Researcher: The target is an arthropod EndoU domain-containing protein: MKCLFNEDRQAFKEWLAKTWFTLYSRGFRTKSSSAFEHVFLGELKQNQVSGLHNWLFFNDQEKNNNLNYMGWMRYEDFGKGSLLKLHYTWKNVDKPVGTLFVGTSPELELSLYSICYLARPGEKCNFKLNGKPLFIQSYTFTGPKSQKLIGSIYPGV

The starting minibinder is: DPVKKVYRLMRFLYRVAKDEGLVDEEVEREYEEYEREYEEVKKMNEDEQLQELIELAFFLAKLLRLILYSQ

Folding the sequences together gives this model.
């Protein structure tokens, strides 16, 4: 029956919204960003680039001349995607070392981040893909009602 | 318990996809295989559990793709 379908979609939407789209302050200023905005779209704060760990947004910003790629320091291919450690400027702010998954779909990135947040919140989430060690690091944020939220999350080697 | 939480997420996504008629025999077989493994995964140590859950991430991504890109 169709009622069960709507409830399942609503529950999924509520989980997604809570985990990735709850707005909260990341500094001294106003409440202005969600975990999704930070991780997937990036932020500028006090002459620093924060977040920006999604290659599709990275590519979009480069195409629009907002981002200047300046080379990579490390590249690890794990078969269904890669991890890249790189240097760039974004909106004329220098990012000496950034990381992002490359060639991975947004749904895969979201799934990997969500699993690591659930399993290793606030810690290095060490695992292997195609025999290659990598980690996902999260930082938790405690919201106004003592709820636990993703502060930041990103891949590393 | 992260194993329980991740399996709950998998079940939610599978249910949504199935209710929309997006699940074929291959996806159903894959889902049933993960469900059969649940009790064994719960018995693993924390590092082994994490590795199993990371493998499950690829199935979660498949389910999300079905739901998000269905016509």
């Amino acid at each position: 029956m169709k009622c069960l379908f709507n409830e399942d979609r609503q529950a999924f939407k509520e989980w997604l919204a809570k985990t990735w789209f709850t707005l909260y302050s990341r500094g001294f200023r106003t409440k202005s960003s969600s975990a999704f905005e930070h991780v997937f779209l990036g932020e500028l704060k006090q002459n620093q680039v924060s977040g920006l760990h999604n290659w599709l947004f990275f590519n979009d910003q480069e195409k629009n001349n907002n981002l200047n790629y300046m080379g990579w320091m490390r590249y690890e291919d794990f078969g269904k995607g890669s991890l890249l450690k790189l240097h760039y400027t974004w909106k004329n702010v220098d990012k000496p070392v950034g990381t992002l998954f490359v060639g991975t779909s947004p749904e895969l990135e979201l799934s990997l981040y969500s699993i690591c947040y659930l399993a290793r919140p606030g810690e290095k989430c060490n695992f292997k893909l195609n025999g290659k060690p990598l980690f996902i690091q999260s930082y938790t944020f405690t919201g106004p009602k003592s709820q636990k939220l993703i502060g930041s999350i990103y891949p590393g080697v | 318990d992260p194993v329980k939480k991740v399996y709950r997420l998998m079940r939610f996504l599978y249910r949504v996809a199935k209710d929309e008629g997006l699940v074929d025999e291959e996806v159903e077989r894959e889902y049933e295989e993960y469900e059969r493994e649940y009790e064994e995964v719960k018995k693993m140590n924390e590092d082994e559990q994490l590795q199993e859950l990371i493998e499950l991430a690829f199935f979660l991504a498949k389910l999300l793709r079905l739901i998000l890109y269905s016509q």

All structures and outcomes here are computed predictions, untested by experiment.

The first trial swaps the binder's leucine 13 to asparagine in helix 1, and leucine 50 to isoleucine and alanine 61 to leucine in helix 3. The originals touch target Phe12, Arg120/Cys125 and Glu107/Leu108, respectively. Would binding suffer?

Modeller: Yes, predicted binding suffers, so the start remains the reference. No reliable pose emerges. Asparagine may be too polar beside target Phe12, or Leu61 too bulky.

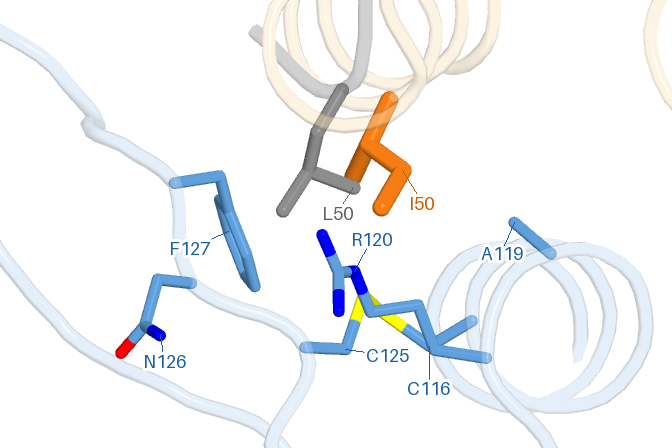
Leucine 50 to isoleucine near target Arg120 and Cys125, with the old side chain gray, the new orange and the target blue. Each close-up shows one of several predicted models, with close polar atoms joined by dashes; the text follows the consensus of the predictions, so the two can differ.

Researcher: Next come glutamate 20 to aspartate, glutamate 33 to arginine and leucine 64 to phenylalanine. Glu20 pairs with target Arg9, Glu33 in helix 2 has no steady contact, and Leu64 touches target Glu107. Would this outcompete the reference?

Modeller: Yes, by a wide predicted margin, and it becomes the reference. Asp20 keeps the salt bridge and hydrogen-bonds to target Asn6, while Arg33 stays uninvolved. Phe64 reaches target Phe12, Trp15, Leu110 and Ser111, plausibly filling a hydrophobic patch, though no swap is isolated.

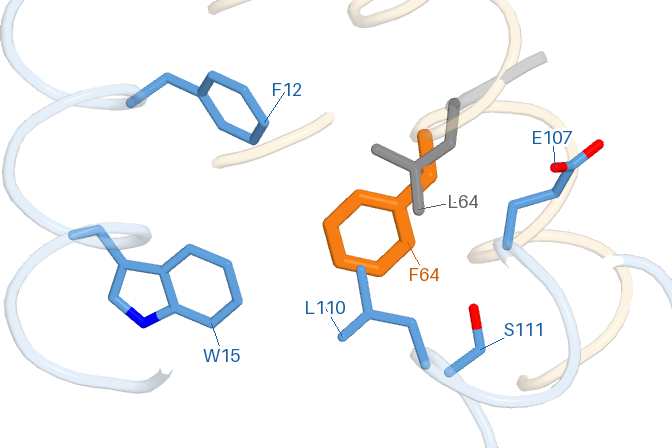
Leucine 64 to phenylalanine near target Phe12, Trp15 and Leu110.

Researcher: Do leucine 50 to lysine and arginine 65 to serine compromise recognition? Leu50 rests against target Arg120 and Cys125; Arg65 pairs with target Glu107.

Modeller: Yes, severely in the prediction, with no dependable pose. Lysine may repel target Arg120, and serine cannot form the salt bridge.

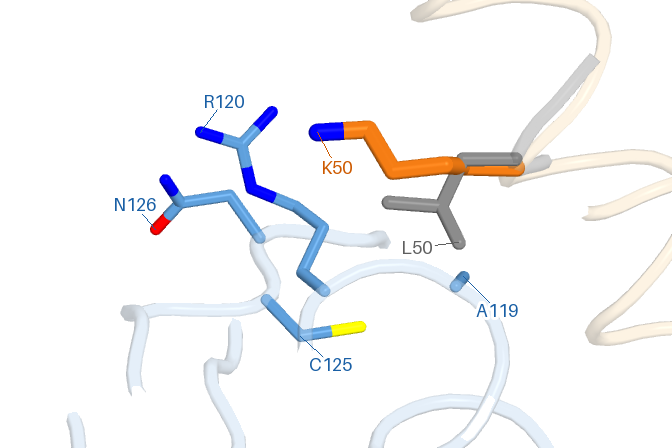
Leucine 50 to lysine near target Arg120 and Cys125.

Researcher: Are lysine 5 to isoleucine, isoleucine 54 to tyrosine and leucine 60 to tryptophan affinity-enhancing or affinity-reducing? The originals graze target Leu118, meet Leu112/Phe127 and meet Ile115, respectively.

Modeller: Expected to be strongly reducing. The placement becomes uncertain, perhaps because two large rings crowd helix 3's packing face.

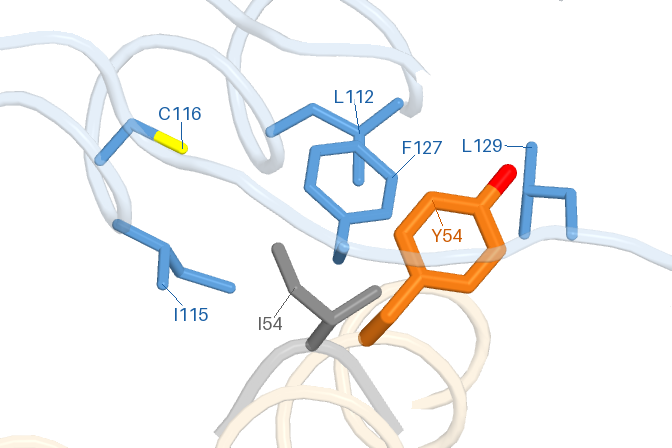
Isoleucine 54 to tyrosine near target Leu112 and Phe127.

Researcher: With phenylalanine 64 to tyrosine and leucine 68 to isoleucine, would binding suffer? Both originals touch target Phe12, and Phe64 also reaches Trp15, Leu110 and Ser111.

Modeller: Yes, predicted binding drops sharply. Tyr64 touches only target Phe12 and Glu107, and Ile68 loses steady contact. The hydroxyl may be unwelcome in that greasy patch.

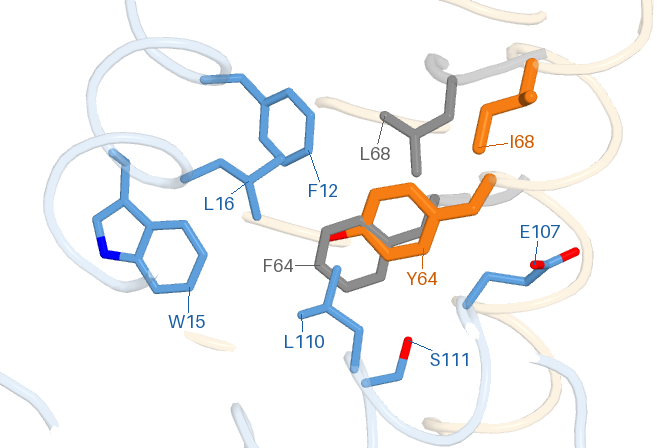
Phenylalanine 64 to tyrosine and leucine 68 to isoleucine near target Phe12 and Trp15.

Researcher: Would aspartate 19 to isoleucine with leucine 53 to tyrosine outcompete the reference? Asp19 sits by the like-charged target Asp8, and Leu53 brushes target Ile115.

Modeller: No, it is predicted to lose badly. Ile19 meets target Phe5 and Asp8, and Tyr53 meets Ile115 and Ala119. However, binder Ala57 and Phe64 lose target Ser111 and Leu110, suggesting that helix 3 shifts.

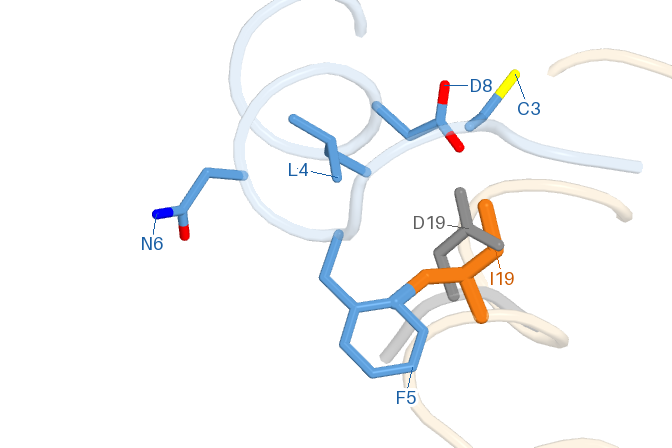
Aspartate 19 to isoleucine near target Phe5 and Asp8.

Researcher: Take leucine 22 to isoleucine, leucine 60 to phenylalanine, alanine 61 to glycine and tyrosine 69 to asparagine. Loop residue Leu22 grazes target Arg9, Leu60 meets Ile115, Ala61 meets Glu107/Leu108, and Tyr69 grazes Glu107. Is recognition compromised?

Modeller: Yes, heavily, the prediction says. Phe60 adds target Ser111, but Ile22 and Asn69 disengage, and binder Arg65 loses its salt bridge. Gly61 keeps only its backbone hydrogen bond to target Ser111 and may loosen the helix.

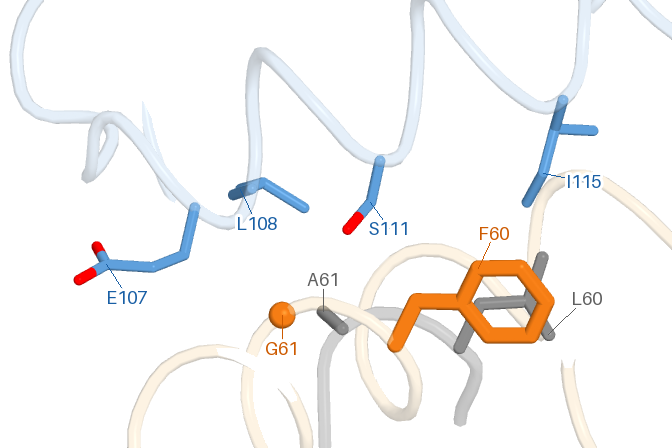
Alanine 61 to glycine and leucine 60 to phenylalanine near target Leu108, Ser111 and Ile115.

Researcher: Do glutamine 51 to tryptophan and arginine 65 to asparagine raise or lower affinity? Gln51 hydrogen-bonds to target Lys128's backbone, and Arg65 pairs with target Glu107.

Modeller: They are expected to lower it greatly. No convincing pose appears, possibly because both polar anchors go at once.

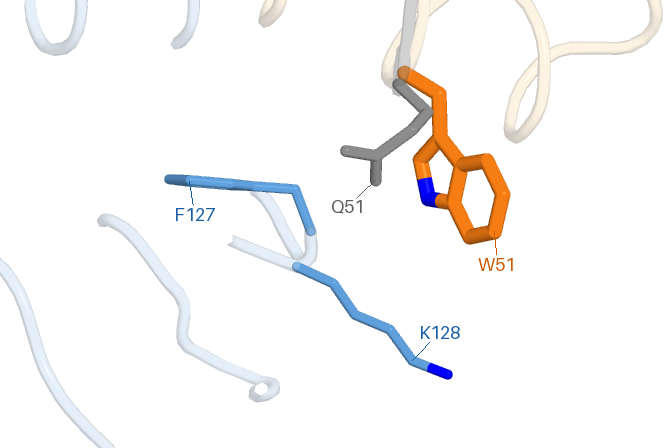
Glutamine 51 to tryptophan near target Phe127 and Lys128.

Researcher: Consider leucine 60 to proline, phenylalanine 64 to histidine, arginine 65 to glutamine and serine 70 to aspartate. The originals engage target Ile115, the Phe12 patch, Glu107 and Arg9, respectively. Would binding suffer?

Modeller: Yes, predicted binding falls steeply, leaving no trustworthy pose. Proline probably disrupts helix 3, and histidine is more polar than the ring it replaces.

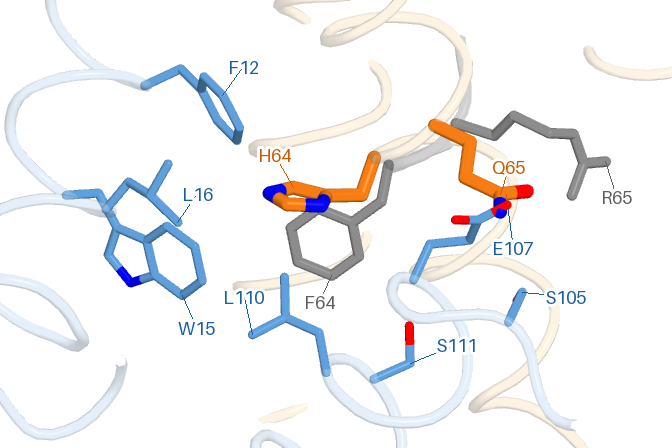
Phenylalanine 64 to histidine and arginine 65 to glutamine, overlaid on the earlier pose near target Phe12, Trp15 and Glu107.

Researcher: Would leucine 22 to phenylalanine with leucine 60 to isoleucine beat the reference? Leu22 skims target Arg9, and Leu60 leans on target Ile115.

Modeller: No, it trails far behind in the prediction. Phe22 finds no steady partner, and Ile60 only brushes target Ser111 and Ile115. Branching nearer the backbone may spoil the fit.

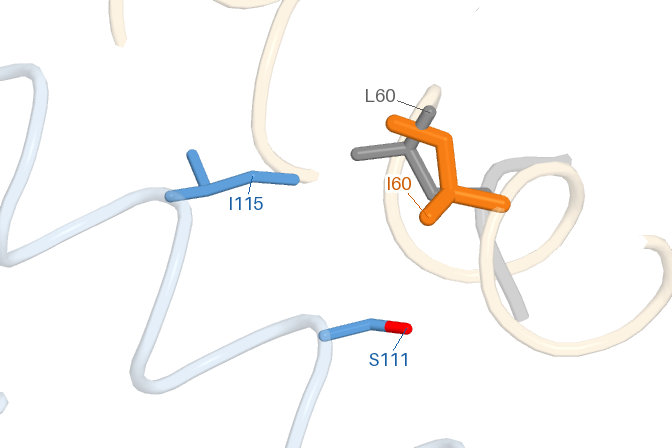
Leucine 60 to isoleucine near target Ser111 and Ile115.

Researcher: Do proline 2 to isoleucine and leucine 50 to isoleucine compromise recognition? Pro2 touches target Ala119, and Leu50 touches target Arg120 and Cys125.

Modeller: Yes, predicted recognition is much poorer. Ile2 adds target Leu118, and Ile50 trades Cys125 for Ala119. Binder Val6 and Leu9 both lose target Leu118, so helix 1 may be displaced.

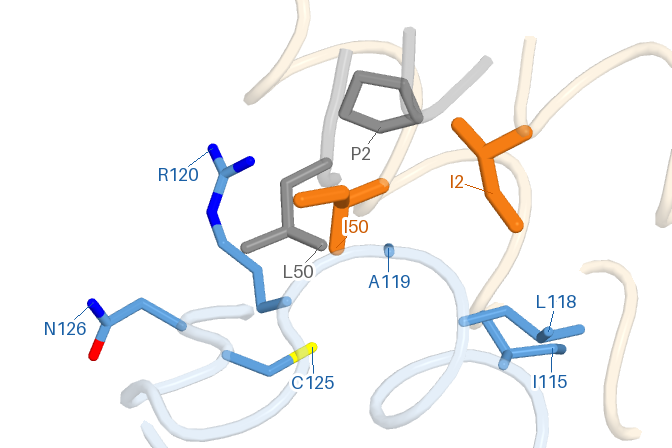
Leucine 50 to isoleucine and proline 2 to isoleucine near target Leu118, Ala119 and Arg120.

Researcher: Are leucine 53 to lysine, leucine 60 to isoleucine and alanine 61 to aspartate enhancing or reducing? Both leucines contact target Ile115, Leu53 only lightly, and Ala61 lies against target Glu107 and Leu108.

Modeller: Expected to be strongly reducing, with no settled pose. Charges enter a largely nonpolar face, and Asp61 may repel target Glu107.

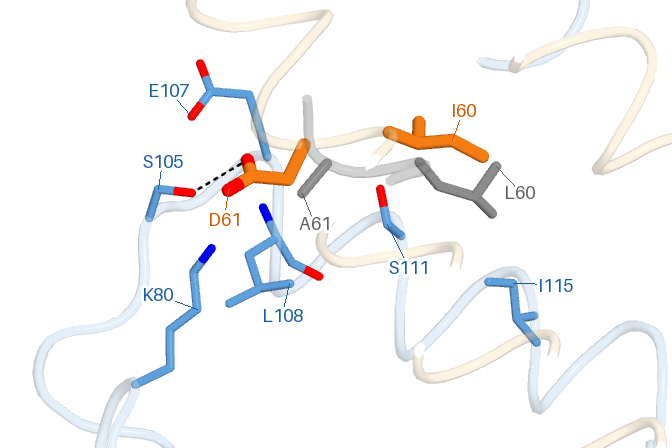
Alanine 61 to aspartate and leucine 60 to isoleucine near target Glu107, Leu108 and Ile115.

Researcher: Would binding suffer with aspartate 20 to leucine, isoleucine 54 to leucine and leucine 60 to arginine? The originals engage target Asn6/Arg9, Leu112/Phe127 and Ile115, respectively.

Modeller: Yes, predicted binding is far weaker and the pose unresolved. Losing a salt bridge and putting charge against target Ile115 could each contribute.

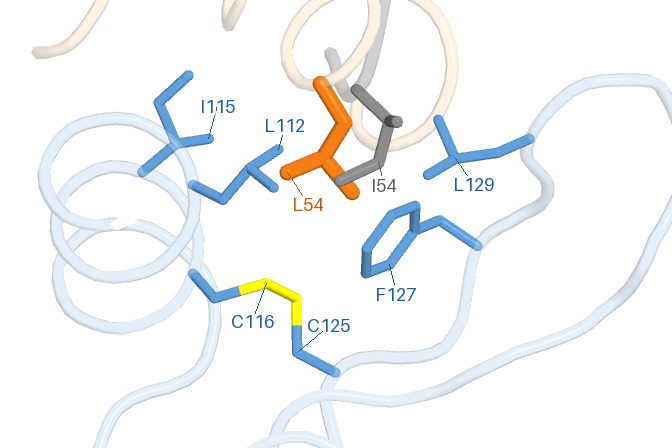
Isoleucine 54 to leucine near target Leu112 and Phe127.

Researcher: Would leucine 13 to phenylalanine with leucine 50 to isoleucine outcompete the reference? Leu13 meets target Phe12, and Leu50 meets target Arg120 and Cys125.

Modeller: Yes, it is predicted to win, and becomes the reference. Phe13 touches target Phe12 and Trp15, while Ile50 keeps Arg120. Since Ile50 also appears in losing variants, the added aromatic packing is the likelier, though unproven, cause.

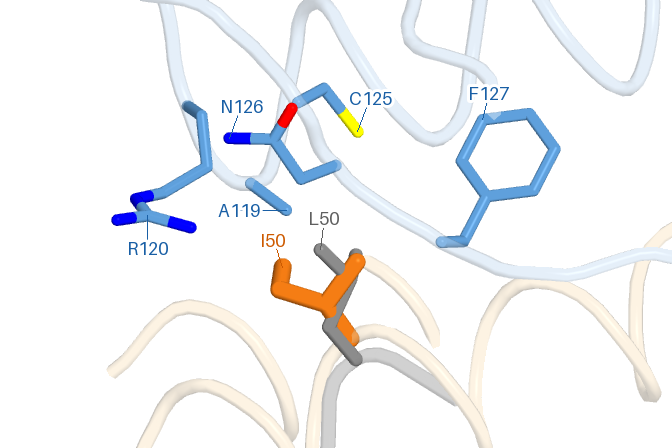
Leucine 50 to isoleucine near target Arg120 and Cys125.

Researcher: Do proline 2 to methionine and lysine 5 to arginine compromise recognition? Pro2 rests on target Ala119, and Lys5 on target Leu118.

Modeller: Yes, greatly, according to the prediction. Met2 keeps target Ala119, and Arg5 hydrogen-bonds to Leu118's backbone, so the contacts don't explain the loss.

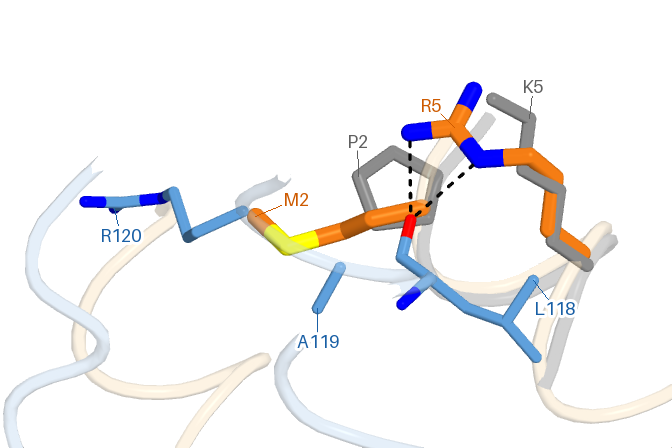
Proline 2 to methionine and lysine 5 to arginine near target Leu118 and Ala119.

Researcher: Are aspartate 19 to asparagine, aspartate 20 to glutamate, tyrosine 38 to lysine and leucine 53 to phenylalanine enhancing or reducing? Asp19 lies by target Phe5 and Asp8, Asp20 pairs with Arg9, Tyr38 in helix 2 has no steady contact, and Leu53 grazes Ile115 and Ala119.

Modeller: Expected to be enhancing, making this the reference. Asn19 hydrogen-bonds to target Glu7's backbone, and Glu20 keeps the salt bridge while also bonding to Arg9's backbone. Phe53 rests on target Ala119, and Lys38 stays uninvolved. Relieved charge repulsion may help, though no swap is isolated.

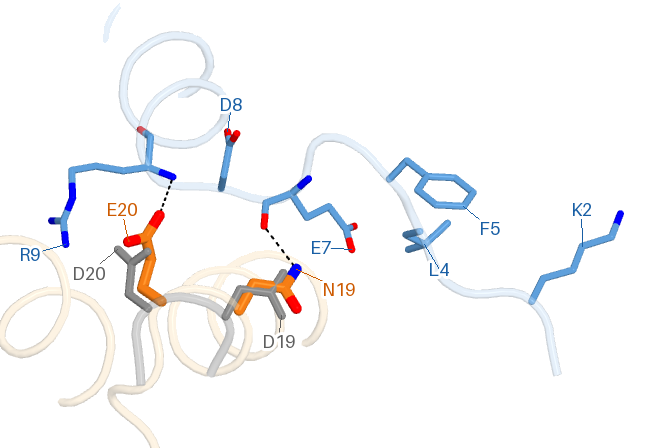
Aspartate 20 to glutamate and aspartate 19 to asparagine near target Glu7, Asp8 and Arg9.

Researcher: Which design is best overall, and what does this target want?

Modeller: The current reference, predicted to be far better than the start: DPVKKVYRLMRFFYRVAKNEGLVDEEVEREYERYEREKEEVKKMNEDEQIQEFIELAFFLAKLFRLILYSQ

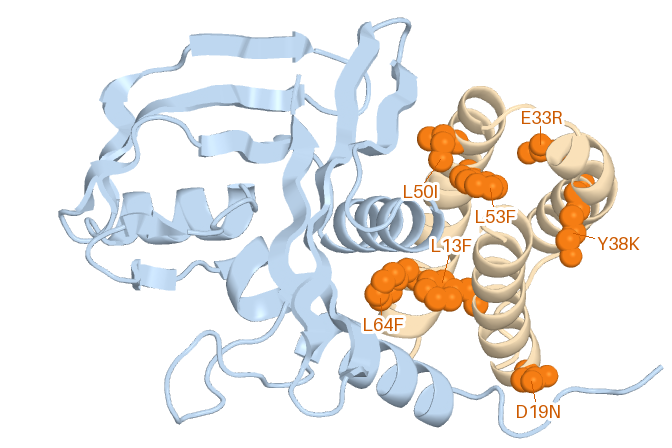
The final complex, target pale blue and binder pale orange, with side chains that differ from the start as orange spheres.

Modeller: The predictions favor hydrophobic packing from helices 1 and 3. Binder Phe12, Phe13 and Phe64 surround target Phe12, with the first two also touching Trp15. Binder Ile54, Phe58 and Leu60 cover target Leu112, Leu108 and Ile115, with small alanines at 57 and 61.

Around that core, they favor an acid at binder position 20 for target Arg9, neutral Asn19 near the target's acidic loop, and Gln51 for target Lys128's backbone.

They disfavor charges at binder positions 50, 53, 60 and 61, polar rings at 64, and replacing Pro2, Leu60 or Arg65. These swaps all come in combinations, so each individual preference remains an inference.